Interviewer: The target is a SnoaL-like domain-containing protein from Euzebya.

Target sequence: MPDSPASEPRPTNPRATVEAYFAAVNARDFDALAALFAEDATFSPVGSRDRQGRADIAAYYPPLLAGFERGTDTPTRISVADRVVTVEIGFEGRTVGGADIAFDAVDVFDIDEDGHIARLSLWYDTRDVARQVRAANG

Starting minibinder: NKLIKTVHNELLLYLMFDAYIDSAKEEDMIIAFKPKLIKILEKGKYKKAAKEAKKLRSKFKTTSNAYRLLSKLIKLIEAQ

In silico complex, binder last:
């Protein structure tokens, strides 16, 4: 009989996964970003369609971020309850169309036992953001 | 160019807030159109840009967000 089977790894710290998410988004490292999601993850960005599965979720980021000359999500408060991580965020950036954009958002992450994002929702004032983008047109 | 900046911003708003679009296919058609439209506008070919946008718009239902977006872009381009 084998004496010592390999120990099962402990789940990745949910906060660490979320910190890696913001590092990947801010670096525009789309491969790293995709790898953080579970294969069957769900994603609900306010104002846009729900997405299902790693590939569908990963496809959200490149065309969206291509609309920004620069942009940074800064976590300003991180709250952990079991395996749910809620993050208040300050976004600041500039669109390719020349609009300076700043707004607050909330992201809610469910982190599975393997340390992957099983569910993500994004919440922010979509009308305020639209007003800021369109203000550059005038 | 102010028109091109405005077109970039309107296309971005469509991608950010496509909650009114029922299908990924419609969104993908707009994503694929963006670089073509911007290139035509950068060449100053506004009549061609409007023609191509009208051609794409005809593939959407008039109640879709893609149709509304393209109608707005056409008006902006034709005002040049």
């Amino acid at each position: 009989m084998p004496d010592s089977p390999a120990s099962e790894p402990r789940p990745t710290n949910p906060r660490a996964t979320v910190e890696a998410y913001f590092a990947a988004v801010n670096a525009r490292d789309f491969d790293a970003l995709a790898a953080l999601f579970a294969e069957d993850a769900t994603f609900s960005p306010v104002g846009s369609r729900d997405r299902q599965g790693r590939a569908d979720i990963a496809a959200y980021y490149p065309p969206l971020l291509a609309g920004f000359e620069r942009g940074t999500d800064t976590p300003t408060r991180i709250s952990v309850a079991d395996r749910v991580v809620t993050v208040e965020i300050g976004f600041e950036g500039r669109t390719v169309g020349g609009a300076d954009i700043a707004f607050d958002a909330v992201d809610v992450f469910d982190i599975d036992e393997d340390g992957h994002i099983a569910r993500l929702s994004l919440w922010y004032d979509t009308r305020d953001v639209a007003r800021q983008v369109r203000a550059a047109n005038g | 160019n102010k028109l091109i900046k405005t077109v970039h911003n309107e296309l971005l708003l469509y991608l950010m807030f496509d909650a009114y679009i029922d299908s990924a296919k419609e969104e993908d058609m707009i994503i694929a159109f963006k670089p073509k439209l911007i290139k035509i506008l950068e060449k100053g070919k506004y009549k061609k840009a409007a023609k191509e946008a009208k051609k794409l718009r005809s593939k959407f239902k008039t109640t879709s967000n893609a149709y509304r977006l393209l109608s707005k872009l056409i008006k902006l381009i034709e005002a040049q």

Designer: All the structures and outcomes here are computed predictions, and none is an experimental measurement.

Interviewer: The first trial is Leu13→Ala + Glu27→Ala in the binder. True or false: this variant and the starting design, our baseline, bind about equally?

Designer: False; it is predicted to bind worse. Leu13, in the binder's first helix, rests against the target's Ala130, Val133 and Arg134, while alanine only grazes the last two. Glu27, in the second helix, gives up its salt bridges to the target's Arg49 and Arg51. New contacts elsewhere, including a salt bridge from binder Asp18 to target Arg134, apparently don't compensate. Either mutation could be responsible.

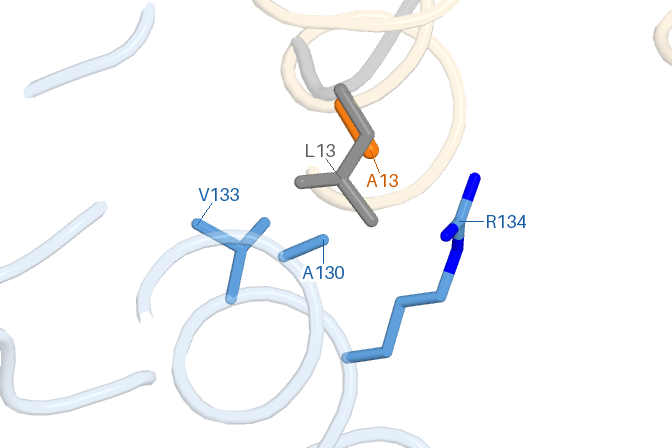
Leu13→Ala beside target Ala130, Val133 and Arg134, with the old side chain in gray, the new one in orange and target residues in blue. Only one of the repeated predictions is pictured each time, with dashes for its possible hydrogen bonds; the text follows the consensus of the predictions, so the two can differ.

Interviewer: Does Asn9→Leu + Ile31→Phe strengthen binding?

Designer: No, predicted binding gets far weaker. In the baseline, Asn9 in the first helix hydrogen-bonds to the target's Thr95, Asn137 and Gly97 backbone, and Ile31 in the second helix leans on target Pro63. Leucine's side chain cannot form those bonds, and phenylalanine adds bulk. The variant has no reliable placement on the target, though, so the cause is uncertain.

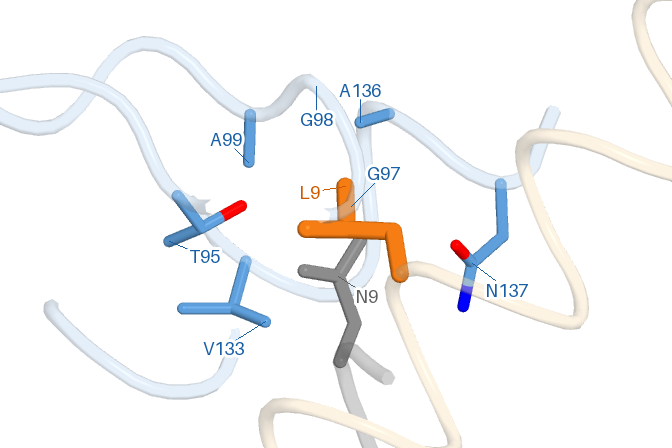
Asn9→Leu, with the variant laid onto the baseline's pose, near target Thr95, Gly97, Val133 and Asn137.

Interviewer: Would Lys34→Leu be a step backward?

Designer: Yes, modelled binding worsens. Lys34, in the second helix, just brushes the target's Ala66 and Gly67. Leucine makes no lasting contact, and binder Leu12 loses its hold on Gly67. A long, polar side chain may suit this edge better, but such faint contacts don't fully explain the drop.

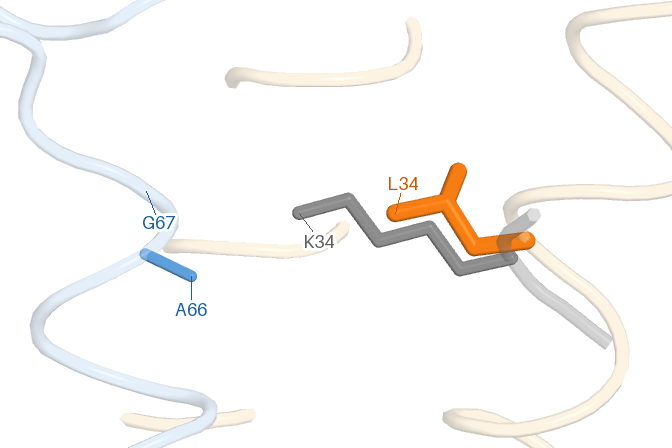
Lys34→Leu near target Ala66 and Gly67.

Interviewer: Should I expect Glu27→Leu to boost binding?

Designer: No, expect essentially no change. The salt bridges to target Arg49 and Arg51 disappear, and leucine only skims Arg51. Ion pairs on a protein surface compete with water and can be worth little overall, which may apply here. The baseline keeps Glu27.

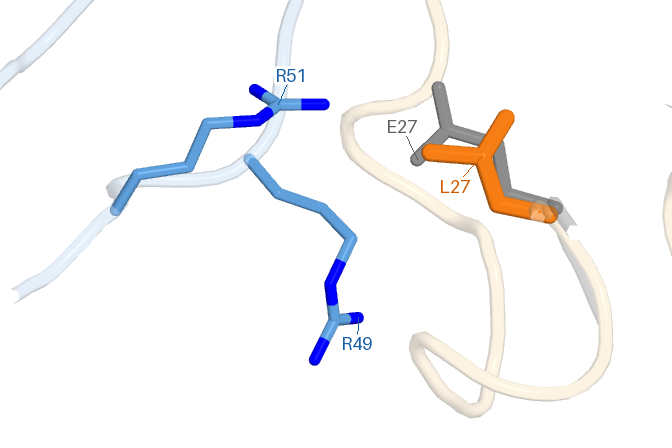
Glu27→Leu near target Arg49 and Arg51.

Interviewer: Would Glu10→Ala be a gain or a loss?

Designer: A predicted loss. Glu10, in the first helix, forms a salt bridge with the target's Arg134, and alanine has no steady partner. Binder Lys72 also stops sitting near that arginine, yet removing this meeting of like charges doesn't rescue the variant. This salt bridge seems to matter more than those of Glu27.

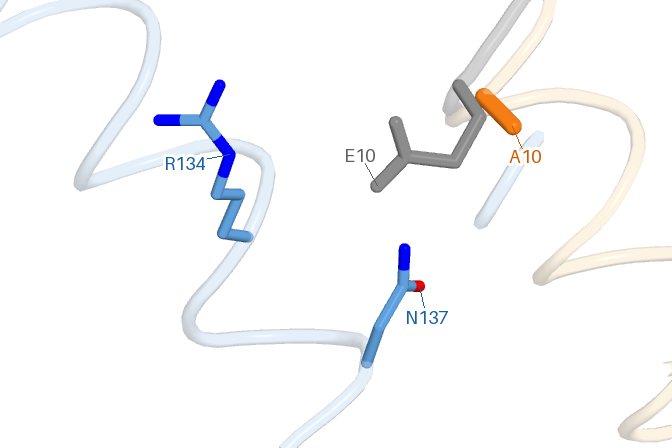
Glu10→Ala near target Arg134 and Asn137.

Interviewer: Suppose I claim that the Ile31→Val variant and the baseline bind about equally. True or false?

Designer: True, according to the prediction. Valine is one carbon smaller but still meets the target's Pro63, so either branched, nonpolar side chain appears sufficient to cover the proline ring. Ile31 stays.

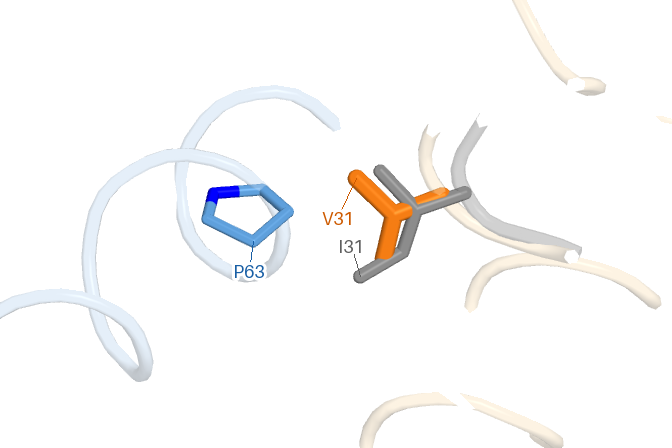
Ile31→Val beside target Pro63.

Interviewer: Does Thr6→Lys + Tyr20→Arg strengthen binding?

Designer: Yes, computed binding is stronger. Both lie in the first helix. Lys6 rests against target Asn137, as threonine did. Tyr20 had no consistent contact, whereas Arg20 reaches the target loop at Gly47 and Ser48, and binder Ala24 now meets target Arg49. A long, flexible, polar side chain plausibly suits that loop, but the two mutations can't be credited separately. Both enter the baseline.

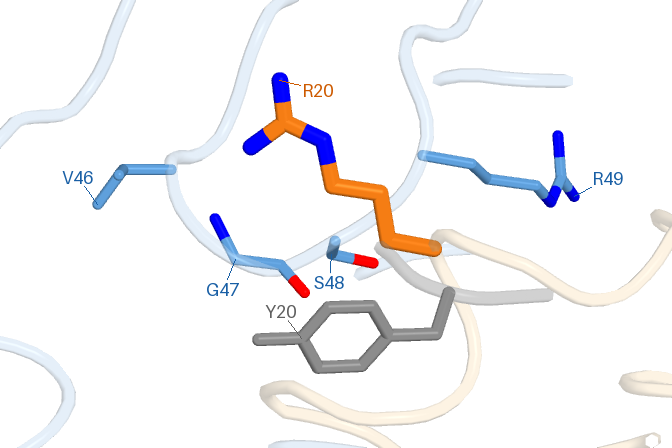
Tyr20→Arg beside target Val46, Gly47, Ser48 and Arg49.

Interviewer: Would Asn9→Lys + Ala24→Gly set the binder back?

Designer: Yes, predicted binding worsens sharply. Lys9 touches target Val133 but makes none of asparagine's hydrogen bonds, and Gly24, in the second helix, hardly reaches target Arg49. Binder Lys6 and Glu10 also lose target Asn137, and Leu12 loses target Gly67. The missing bonds are a likely cause, although glycine can also loosen a helix.

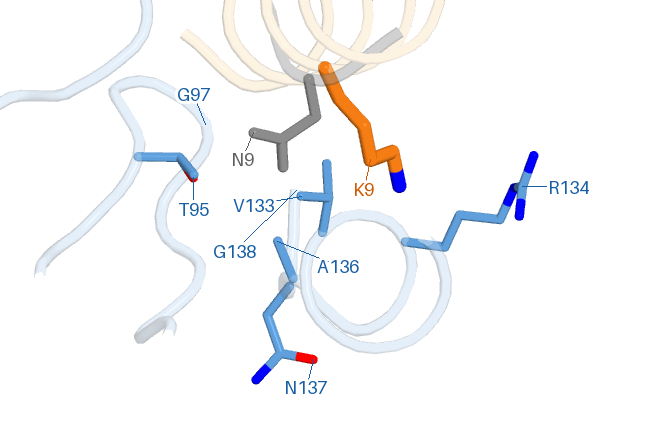
Asn9→Lys near target Thr95, Gly97, Val133 and Asn137.

Interviewer: Should I expect a boost from Asn9→Phe + Leu13→Arg?

Designer: No, expect a steep decline. The prediction can't place this variant with confidence, so there are no new contacts to trust. Phenylalanine lacks the amide that bonds to target Thr95, Gly97 and Asn137, and arginine puts a charge where leucine met target Ala130, Val133 and the positive Arg134. Either could be damaging.

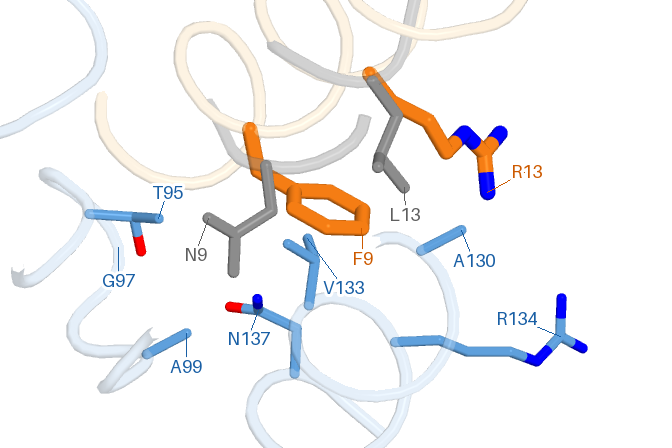
Asn9→Phe + Leu13→Arg near target Thr95, Gly97, Ala130, Val133, Arg134 and Asn137.

Interviewer: Is Glu27→Lys a gain or a loss?

Designer: A loss, in the modelled complex. The salt bridges to target Arg49 and Arg51 give way to a positive charge close to Arg51. Leucine lost the same bridges without a penalty, so repulsion is the likelier explanation.

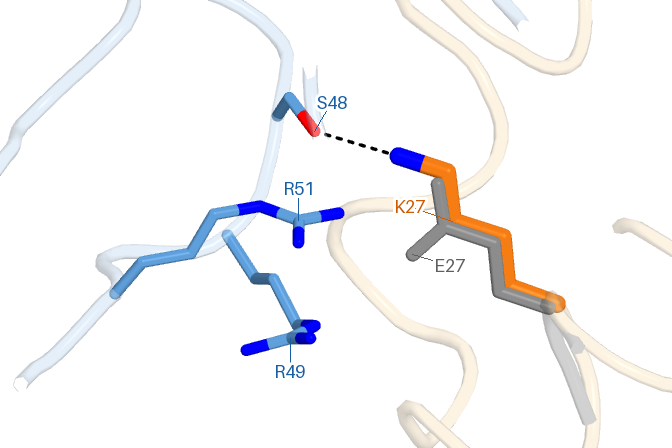
Glu27→Lys near target Ser48, Arg49 and Arg51.

Interviewer: True or false: with Asn9→Phe alone, the variant and the baseline bind about equally?

Designer: False; it is predicted to bind far worse. The ring lies against the target's Gly97, Val133, Ala136 and Asn137, but asparagine's hydrogen bonds are gone. Binder Met16 gains contact with target Tyr124, while Lys6 and Glu10 lose target Asn137 and Leu12 loses target Gly67. This trial isolates position 9, and suggests that nonpolar bulk cannot replace a small amide that both donates and accepts hydrogen bonds.

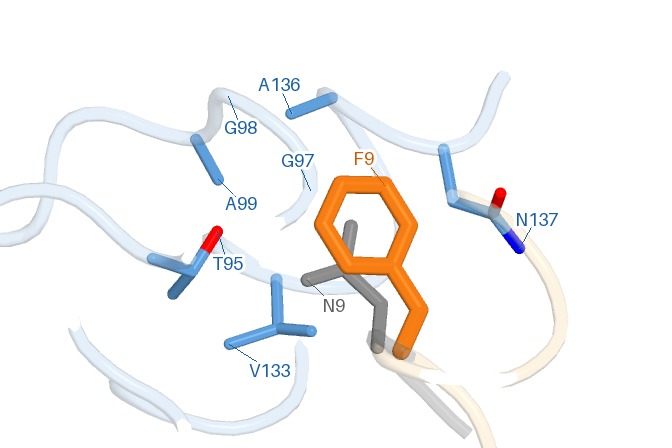
Asn9→Phe near target Thr95, Gly97, Val133, Ala136 and Asn137.

Interviewer: Does Glu27→Tyr make binding stronger?

Designer: No, predicted binding stays about the same. Tyrosine gives up the salt bridges and has only glancing contact with target Arg51. As with leucine, an uncharged side chain seems acceptable here without adding anything. Glu27 remains.

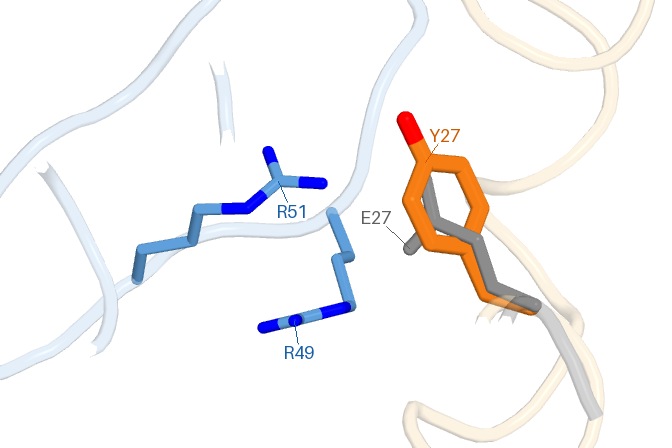
Glu27→Tyr near target Arg49 and Arg51.

Interviewer: Would Phe17→Val be a step backward?

Designer: No, it is a predicted step forward. Phe17, in the first helix, contacts the target's Tyr124, Thr126, Val129 and Ala130, and valine keeps only Thr126. But its binder neighbours gain: Leu13 reaches target Val129, Leu15 reaches Leu64, and Met16 reaches Phe68. I infer that the large ring kept the helix from settling fully. Val17 joins the baseline.

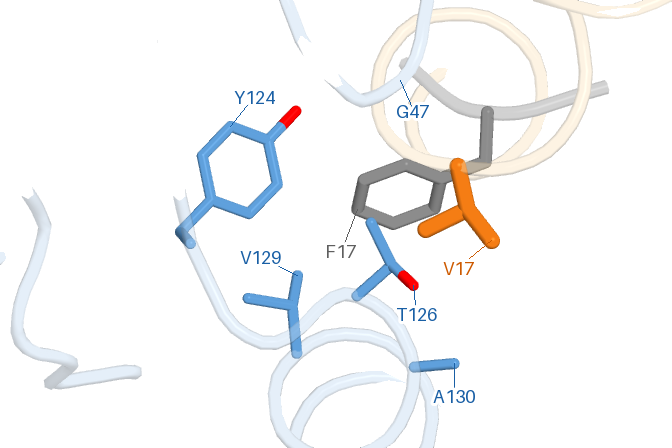
Phe17→Val near target Tyr124, Thr126, Val129 and Ala130.

Interviewer: Should I expect Asn9→Thr + Leu15→Ile to improve binding?

Designer: No, expect a large decline. Threonine is polar, but it keeps only the contact with target Val133 and forms none of the hydrogen bonds. Ile15, in the first helix, meets target Pro63 and Leu64 just as leucine did, while binder Leu13 loses target Val129. Threonine's shorter reach is the likelier cause, though isoleucine's share is unknown.

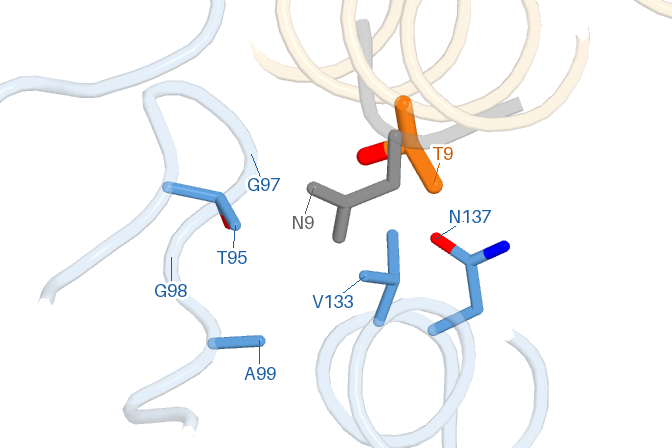
Asn9→Thr near target Thr95, Gly97, Val133 and Asn137.

Interviewer: Would Lys72→Asp be a gain or a loss?

Designer: Neither, as computed. Lys72, in the fourth helix, sits near the target's positive Arg134. Aspartate removes that pairing of like charges but finds no stable partner. The repulsion was probably weak, and Lys72 stays.

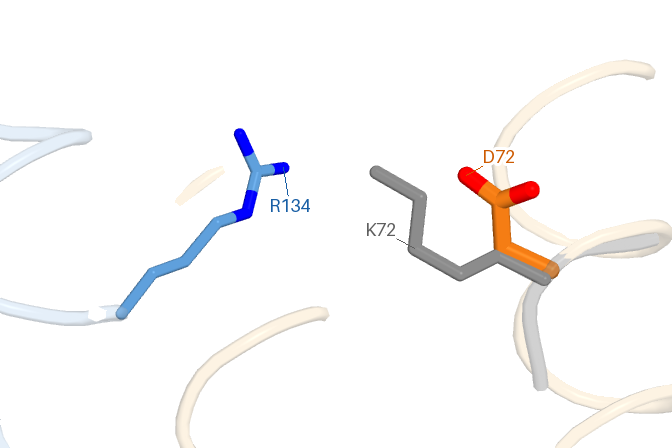
Lys72→Asp near target Arg134.

Interviewer: Say I claim that Met16→Ile + Ile31→Met binds about as well as the baseline. True or false?

Designer: False; predicted binding is worse. Met16, in the first helix, nestles among the target's Leu64, Phe68, Phe103, Tyr124 and Val129. Isoleucine retains only a backbone hydrogen bond to Tyr124, and Met31 scarcely meets target Pro63. Binder Val17 gains a backbone hydrogen bond to target Gly47, while Ala19 loses target Ser48. Methionine's flexible length probably suits the nonpolar pocket better than a short, branched side chain, but both mutations lose packing, so either may contribute.

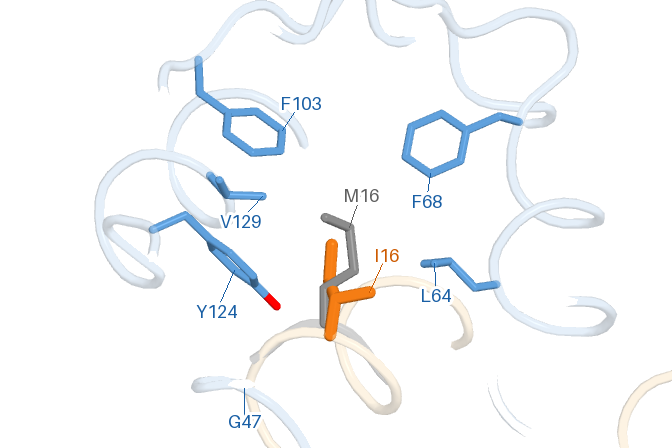
Met16→Ile near target Leu64, Phe68, Phe103, Tyr124 and Val129.

Interviewer: Which design comes out best overall?

Designer: The one carrying Thr6→Lys + Phe17→Val + Tyr20→Arg. It is predicted to bind far better than the starting design, and its interface is modelled with confidence.

Final sequence: NKLIKKVHNELLLYLMVDARIDSAKEEDMIIAFKPKLIKILEKGKYKKAAKEAKKLRSKFKTTSNAYRLLSKLIKLIEAQ

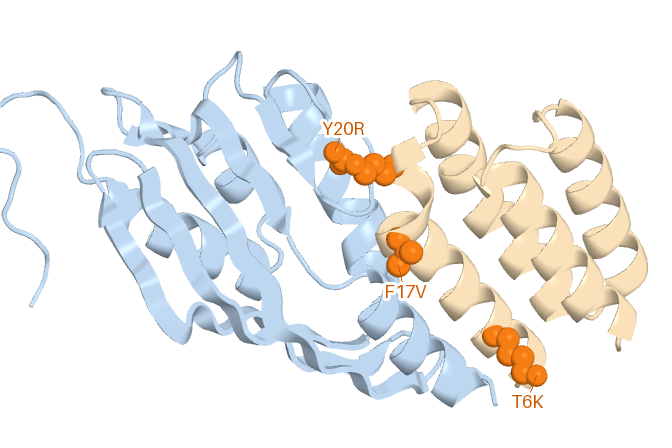
The whole final complex, with the target in pale blue, the binder in pale orange and the side chains that differ from the start as orange spheres.

Interviewer: So what does this target want from a binder?

Designer: The predictions favor an interface carried mainly by the first helix. They favor asparagine at binder position 9, bonding to target Thr95, Gly97 and Asn137, and glutamate at 10, paired with target Arg134. Alongside, they favor nonpolar side chains: Leu12, Leu13 and Leu15 against the target, Met16 reaching into its pocket, and the smaller valine at 17.

Binder Arg20, which arrived together with Lys6, ends up hydrogen-bonded to the backbone of target Pro45 and Ser48 and salt-bridged to Asp50, while binder Ala19 and Arg20 make backbone bonds with target Gly47. In the second helix, isoleucine or valine suits position 31, and position 27 accepts glutamate, leucine or tyrosine. Reversing the charge at 72 makes little difference.

The predictions disfavor alanine at 10, the bulky phenylalanine at 17, a positive charge at 27 and leucine in place of Lys34. Above all, they argue against replacing Asn9, since every variant that does so is predicted to bind far worse.